# Reading a Helical Binder Against a DUF4258 Domain

## How the starting design sits

What is the target? It is a DUF4258 domain-containing protein from Bacillales, and the sequence shown may be only one domain of it.

Target sequence: MVKNPGVKVDWSNVSDHGMQRLEQRGVSEAEVNSWVKNGKALEQNGGSKWLYVTKQGAAVVAKDGTLVTVIPAANYDANMWSTVTRLFGSK

What is placed against it? A minibinder of 91 residues.

Starting design: QNQQDAADAAAADADREDYFYEAATILILSLLGAIAEENGSNLSASVIKRASKAIKRKLKKQFPGASDEEFESAANTFIQLVALYLEANSQ

How does it sit? Helix 1 of the binder does most of the work. Its D15 and D18 meet the target's H17, R21 and R25, Y21 lies over the strands at K49, V60 and V68, and L29 rests on V53 and M80. Helix 3 adds S73, T77, Q80 and L81, which line the target's N45, L42 and E43, with L81 also reaching T83 and L87.

How far can this be trusted? Structures and outcomes alike are computed, not measured: each verdict on binding is a prediction that rests on a modelled score of the interface.

## Helix 1 across the strands

What happens with the change I to R at position 26, midway along helix 1 by the target's I71 and M80?

Result: Predicted affinity is about the same, so the current lead stays. R26 keeps both neighbors and its side chain adds an H-bond to the backbone of the target's N75. Arginine's long carbon chain can probably replace isoleucine's greasy contact here.

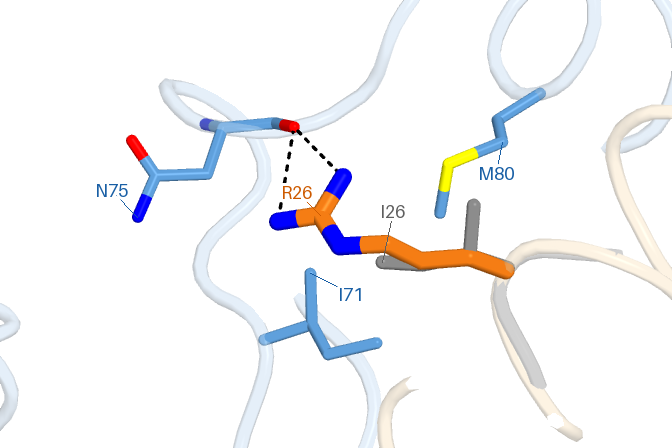
I to R at position 26 in orange over the old gray side chain, with the target's I71, N75 and M80 in blue. Dashes in these pictures mark polar contacts in a single prediction; the text counts only contacts that most of the models share.

What if I to R at position 26 comes with E to A at 22, A to R at 34 and A to Y at 36, all on helix 1?

Result: Predicted affinity is higher, and this mutant becomes the current lead with all four changes. R26 bonds to N75 as before, Y36 gains contact with the target's R86, A22 keeps T69 but gives up I71, and R34 makes only slight contact with N79. The arginine at 26 was neutral alone, so the gain probably needs the other changes, though none can be singled out.

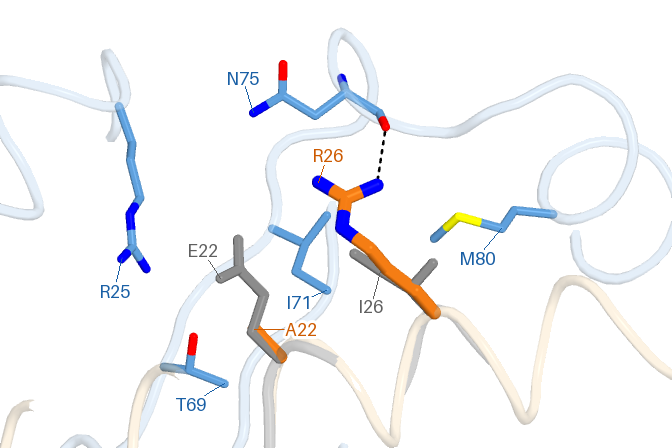
I to R at position 26 and E to A at position 22, with the target's R25, T69, I71, N75 and M80.

What do Y to Q at position 21, T to A at 25 and L to V at 32 do along helix 1?

Result: This mutant is disfavored by the calculation, and the current lead stays. Q21 still touches V60 and V68 but loses the target's Q44, K49 and N45. A25 keeps L51 and drops I71, while V32 gains T83. Losing the broad aromatic ring at 21 is a likely contributor, but the three changes are not separated.

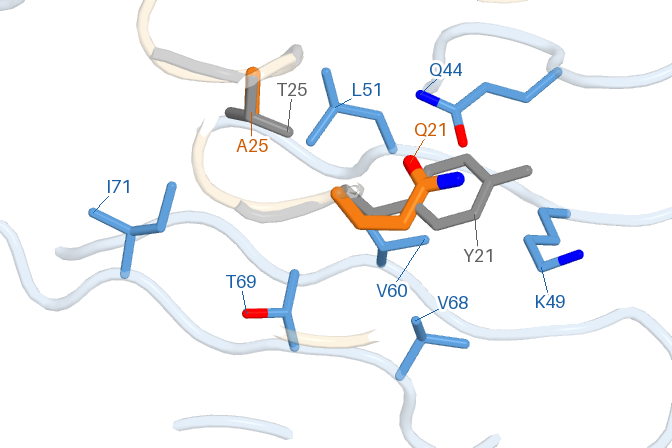
Y to Q at position 21 and T to A at position 25, with the target's Q44, K49, L51, V60, V68, T69 and I71.

What follows from A to L at position 14, D to E at 15, L to Y at 29 and S to V at 30, spread along helix 1?

Result: Predicted affinity is far lower, and the current lead stays. E15 keeps its salt bridge with the target's R21 but loses the H-bond to H17. Y29 gains T83 and V84 packing and gives up V53, V30 settles on N79, and L14 finds little. A bulkier, more polar side chain at 29 may suit these greasy surroundings poorly, but the blame cannot be divided.

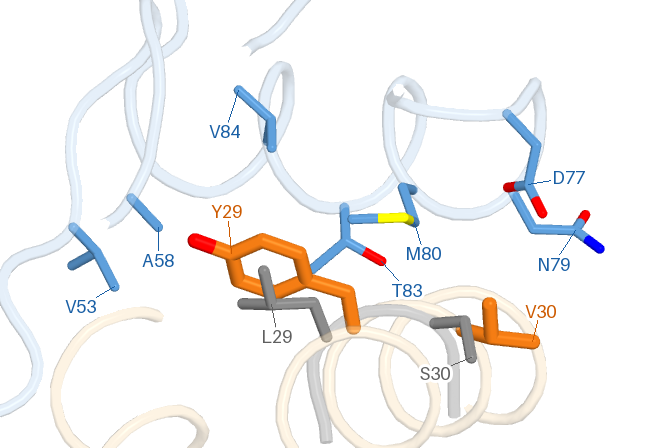
L to Y at position 29 and S to V at position 30, with the target's V53, A58, D77, N79, M80, T83 and V84.

## Helix 3 and the far end of the interface

What happens when Y to R at position 36 on helix 1 joins E to D at 70, L to Y at 81 and Y to W at 85 on helix 3?

Result: Predicted affinity is lower, so nothing is carried forward. R36 still touches the target's R86 but now sets like charge beside it, and W85 nearly loses that same residue. Y81 trades T83 and L87 for E43 and L51, while D70 has no steady partner. The repulsion at 36 is one plausible cost among several.

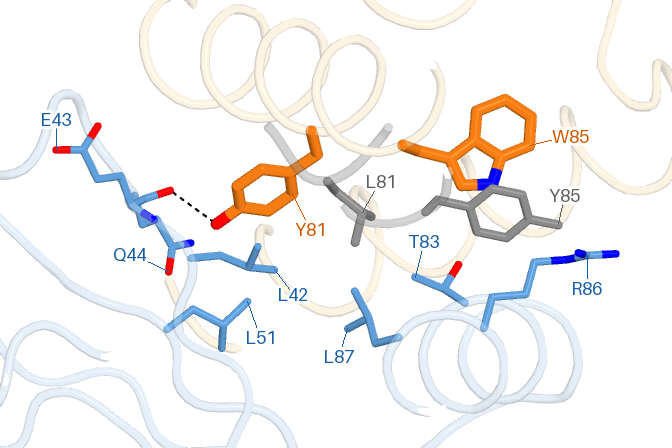
L to Y at position 81 and Y to W at position 85, with the target's L42, E43, Q44, L51, T83, R86 and L87.

What does A to I at position 14, near the start of helix 1, bring by itself?

Result: The calculation sees essentially no difference, and the current lead stays. A14 has only a light touch on the target's R21, whereas I14 rests against H17. Elsewhere, N89 loses its H-bond to the backbone of R86. The contacts do not show why the two designs come out level.

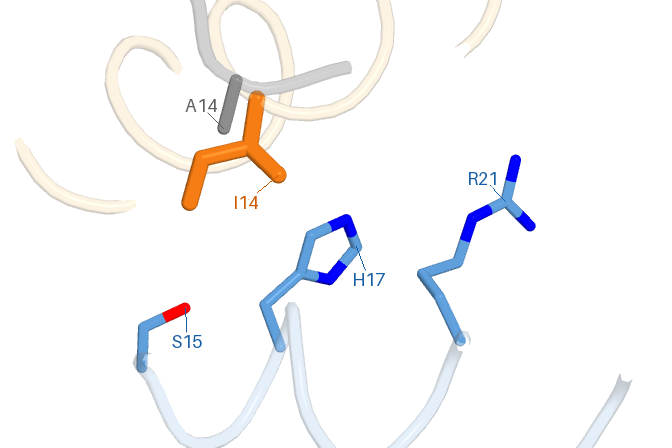
A to I at position 14, with the target's S15, H17 and R21.

What does N to L at position 89, just past the end of the helix 3 contacts, do on its own?

Result: The mutant is favored by the calculation and becomes the current lead. N89 makes an H-bond to the backbone of the target's R86; L89 gives that up and lies against R86 instead. As the only change, it owns the gain, perhaps because a greasy side chain covers the carbon part of arginine well.

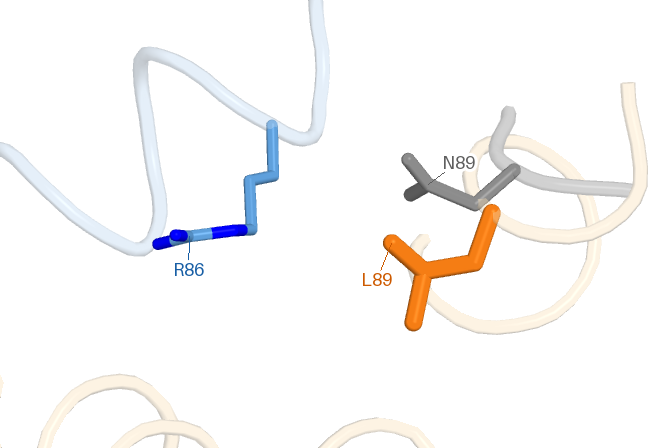
N to L at position 89, with the target's R86.

How does L to Y at position 81, in the middle of helix 3, fare alone?

Result: Predicted affinity is far lower, and the current lead stays. L81 touches the target's L42, T83 and L87. Y81 holds L42, gains E43 and L51, and adds an H-bond to the backbone of E43, yet loses T83 and L87. The new polar bond apparently does not repay the lost greasy contact.

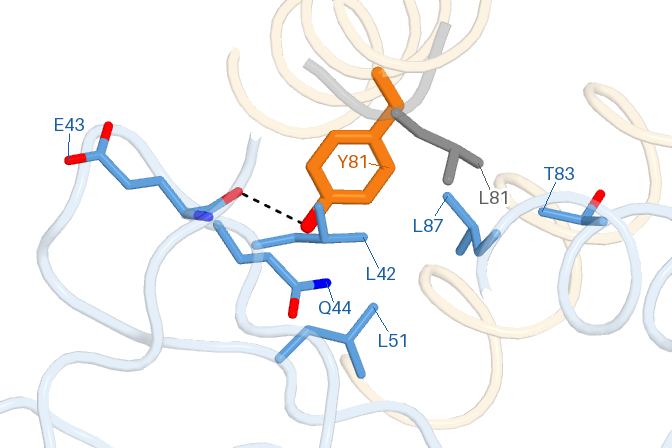
L to Y at position 81, with the target's L42, E43, Q44, L51, T83 and L87.

## The center of helix 1 and its charged neighbors

What do T to I at position 25, R to V at 26 and L to M at 29 do together in the center of helix 1?

Result: This mutant is disfavored, and the current lead stays. I25 adds V60, V26 adds I71 and M29 adds T83, all on the target, but V26 cannot make the H-bond to the backbone of N75. Losing that polar link may matter; the trio leaves it unproven.

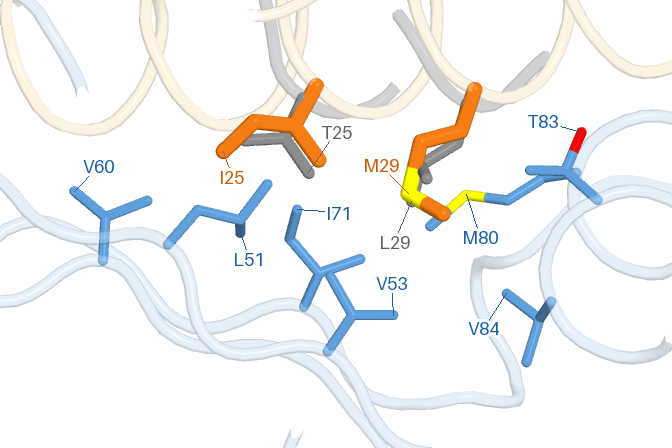
L to M at position 29 and T to I at position 25, with the target's L51, V53, V60, I71, M80, T83 and V84.

What if A to E at position 11, D to V at 15 and L to R at 29 are made on helix 1?

Result: Predicted affinity is far lower, and the current lead stays. The model does not place this mutant reliably, so its new contacts cannot be read. What it gives up is clear: D15's H-bond to the target's H17 and salt bridge with R21, and L29's contact with V53 and M80. A charge among greasy residues at 29 is a likely cost.

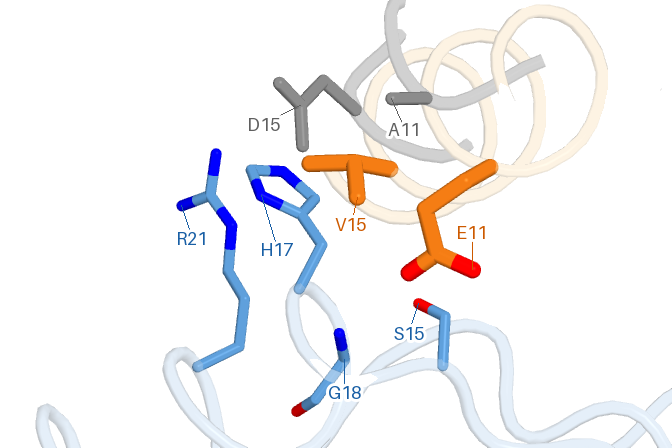
D to V at position 15 and A to E at position 11, laid onto the earlier design's pose, with the target's S15, H17, G18 and R21.

What about L to Q at position 29 and Y to K at 36 on helix 1, with E to M at 87 and A to K at 88 on helix 3?

Result: The calculation strongly disfavors it, so the current lead is unchanged. Again there is no trustworthy placement to compare. In the lead, L29 sits on the target's V53 and M80, Y36 on R86 and A88 on L87. Polar or charged replacements probably suit these spots less well, but no single change can be blamed.

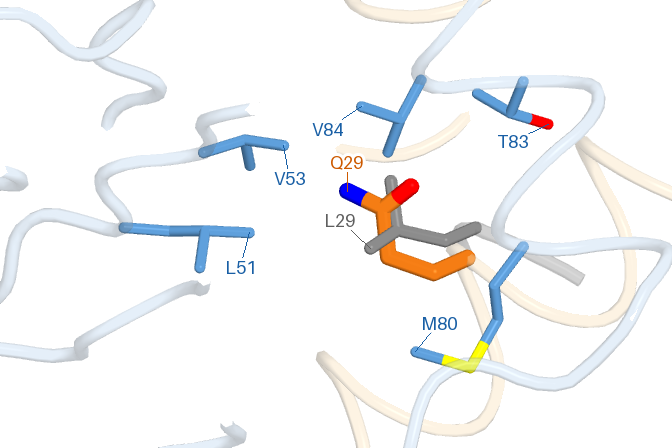
L to Q at position 29, laid onto the earlier design's pose, with the target's L51, V53, M80, T83 and V84.

Can E to P at position 69, near the start of helix 3, be accommodated?

Result: Predicted affinity barely moves, and the current lead stays. Both side chains only graze the target's N45. Proline is often tolerated near the start of a helix, which may be why the swap costs so little.

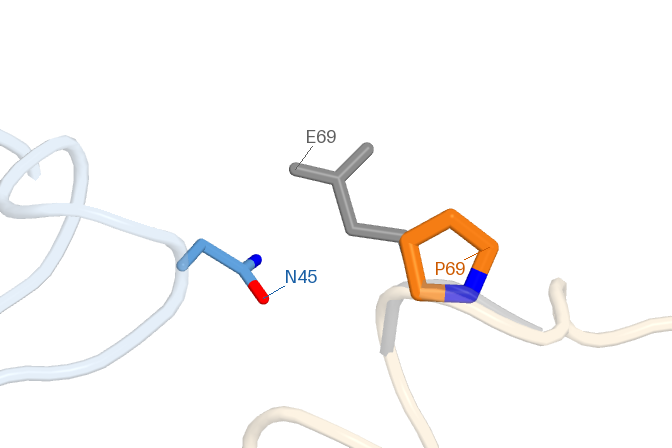
E to P at position 69, with the target's N45.

What do L to Y at position 29 on helix 1 and Q to M at 80, L to G at 81 and A to V at 88 on helix 3 add up to?

Result: Predicted affinity is lower, and the current lead stays. Y29 reaches more of the target, including L42, L51 and L87, but G81 leaves just a trace of contact with L42, and M80 loses the H-bond to the backbone of E43. V88 still meets L87. Glycine has no side chain to fill leucine's place, a probable part of the loss.

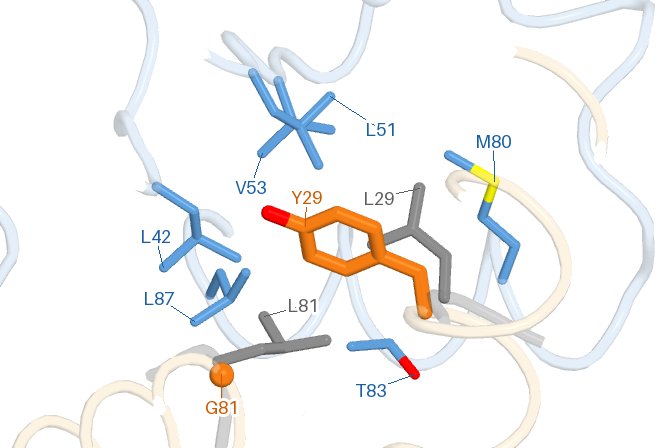
L to Y at position 29 and L to G at position 81, with the target's L42, L51, V53, M80, T83 and L87.

What happens with D to Y at position 15 and Y to Q at 36 on helix 1, plus L to H at 81 on helix 3?

Result: Predicted affinity falls far below that of the current lead, which stays. The mutant has no dependable modelled placement. It removes D15's negative charge from beside the target's H17 and R21, the ring at 36 from R86, and leucine from L42, T83 and L87. Losing the charge pairing is one likely factor of three.

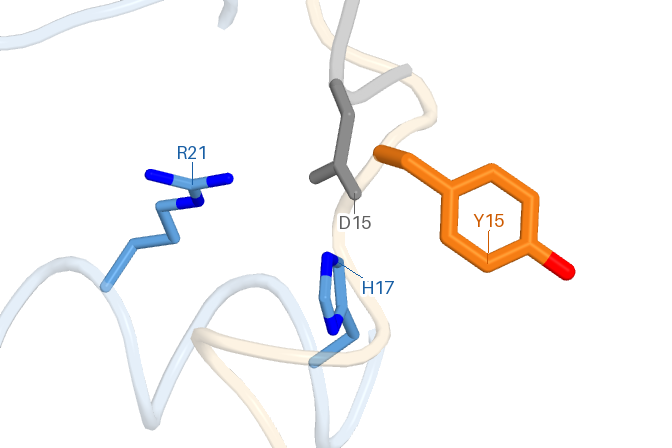
D to Y at position 15, laid onto the earlier design's pose, with the target's H17 and R21.

Does S to M at position 30, on helix 1 beside the target's D77, N79 and M80, change anything?

Result: Not noticeably: predicted affinity is about the same, and the current lead stays. M30 rests on N79 where S30 has only light contacts, and L32 gains T83. The extra contact earns no visible credit, and the contacts do not say why.

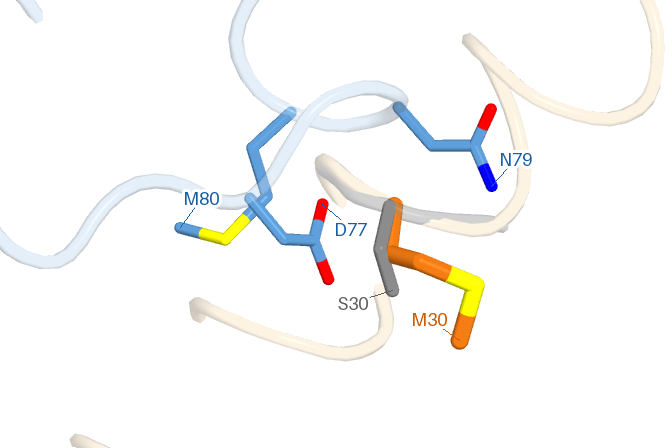
S to M at position 30, with the target's D77, N79 and M80.

What do E to Q at position 17, A to I at 22 and L to W at 29 on helix 1 do alongside E to D at 69 on helix 3?

Result: This mutant is strongly disfavored, and the current lead stays. Q17 loses the salt bridge with the target's K49, as expected of an uncharged side chain. I22 adds I71, and W29 touches seven residues where L29 packs against two, while D69 changes little. More contact at 29 does not rescue the design, though the cause remains shared.

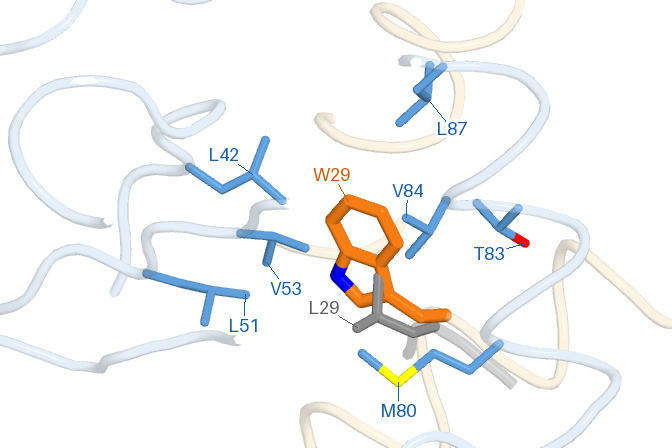
L to W at position 29, with the target's L42, L51, V53, M80, T83, V84 and L87.

What if D to T at position 15, A to S at 22, L to Q at 29 and E to S at 37 are combined on helix 1?

Result: Predicted affinity is far lower, and the current lead stays. T15 loses the H-bond to the target's H17 and the salt bridge with R21, and S37 loses S82 and the salt bridge with R86. S22 gains I71, and Q29 keeps V53 and M80. Removing two negative charges that face positive residues is a likely part of the loss.

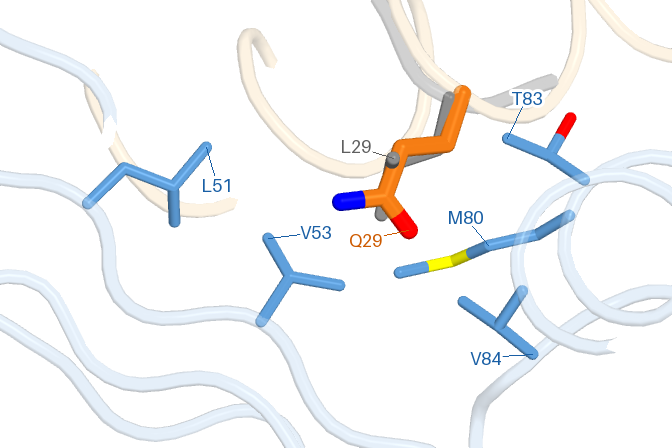
L to Q at position 29, with the target's L51, V53, M80, T83 and V84.

What do T to A at position 25 and L to I at 29 on helix 1 do with E to D at 70 on helix 3?

Result: Predicted affinity is higher, and this mutant becomes the current lead. I29 keeps the target's V53 and M80 and adds T83, staying greasy and similar in size to leucine. D70 gains an H-bond to N45, while A25 gives up I71 and keeps L51. The three share the credit, since none is tested alone.

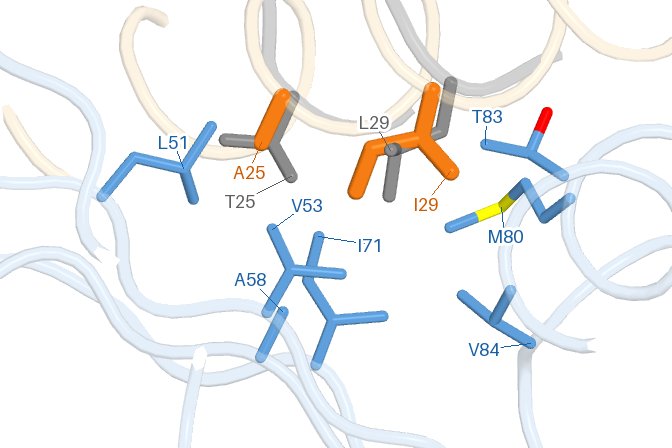
L to I at position 29 and T to A at position 25, with the target's L51, V53, A58, I71, M80, T83 and V84.

## The finished interface

Which design is best overall? The last mutant, whose predicted affinity is far higher than the starting design's. It carries A22, A25, R26, I29, R34, Y36, D70 and L89. Whether it really binds is unknown.

Final design: QNQQDAADAAAADADREDYFYAAAARLIISLLGRIYEENGSNLSASVIKRASKAIKRKLKKQFPGASDEDFESAANTFIQLVALYLEALSQ

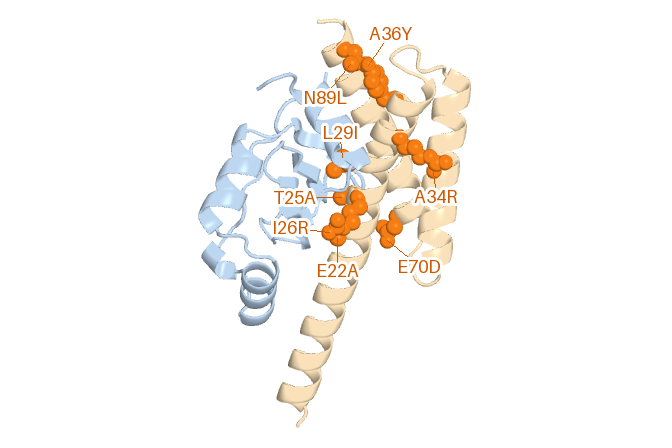
The whole final complex, with the target in pale blue, the binder in pale orange and side chains that differ from the start as orange spheres.

## What this target wants from a binder

Which positions carry the interface? At the charged end, the predictions favor keeping aspartate at 15, facing the target's H17 and R21. Every replacement there appears in a disfavored mutant, though always with other changes. E17 beside K49 and E37 beside R86 look worth keeping for the same reason of charge, on thinner evidence.

What belongs in the center? Position 29 wants a compact, greasy side chain against V53, M80 and T83. Isoleucine appears in a favored mutant, while tyrosine, tryptophan, methionine, glutamine and arginine appear only in disfavored ones, again in company. Y21 is probably best left aromatic over the strands. R26 is acceptable and bonds to the backbone of N75. Position 25 stays open, because alanine appears in both a favored and a disfavored mutant.

What should helix 3 offer? Leucine at 81 is the clearest requirement, since tyrosine alone is strongly disfavored. Leucine at 89, against R86, is the clearest single gain. D70 may help through N45.

What should be avoided? The predictions speak against positive charge near R86, as at position 36, where tyrosine is the better choice so far, and against judging a change by its number of contacts: larger side chains at 29 and 81 gain neighbors in mutants that still fare worse.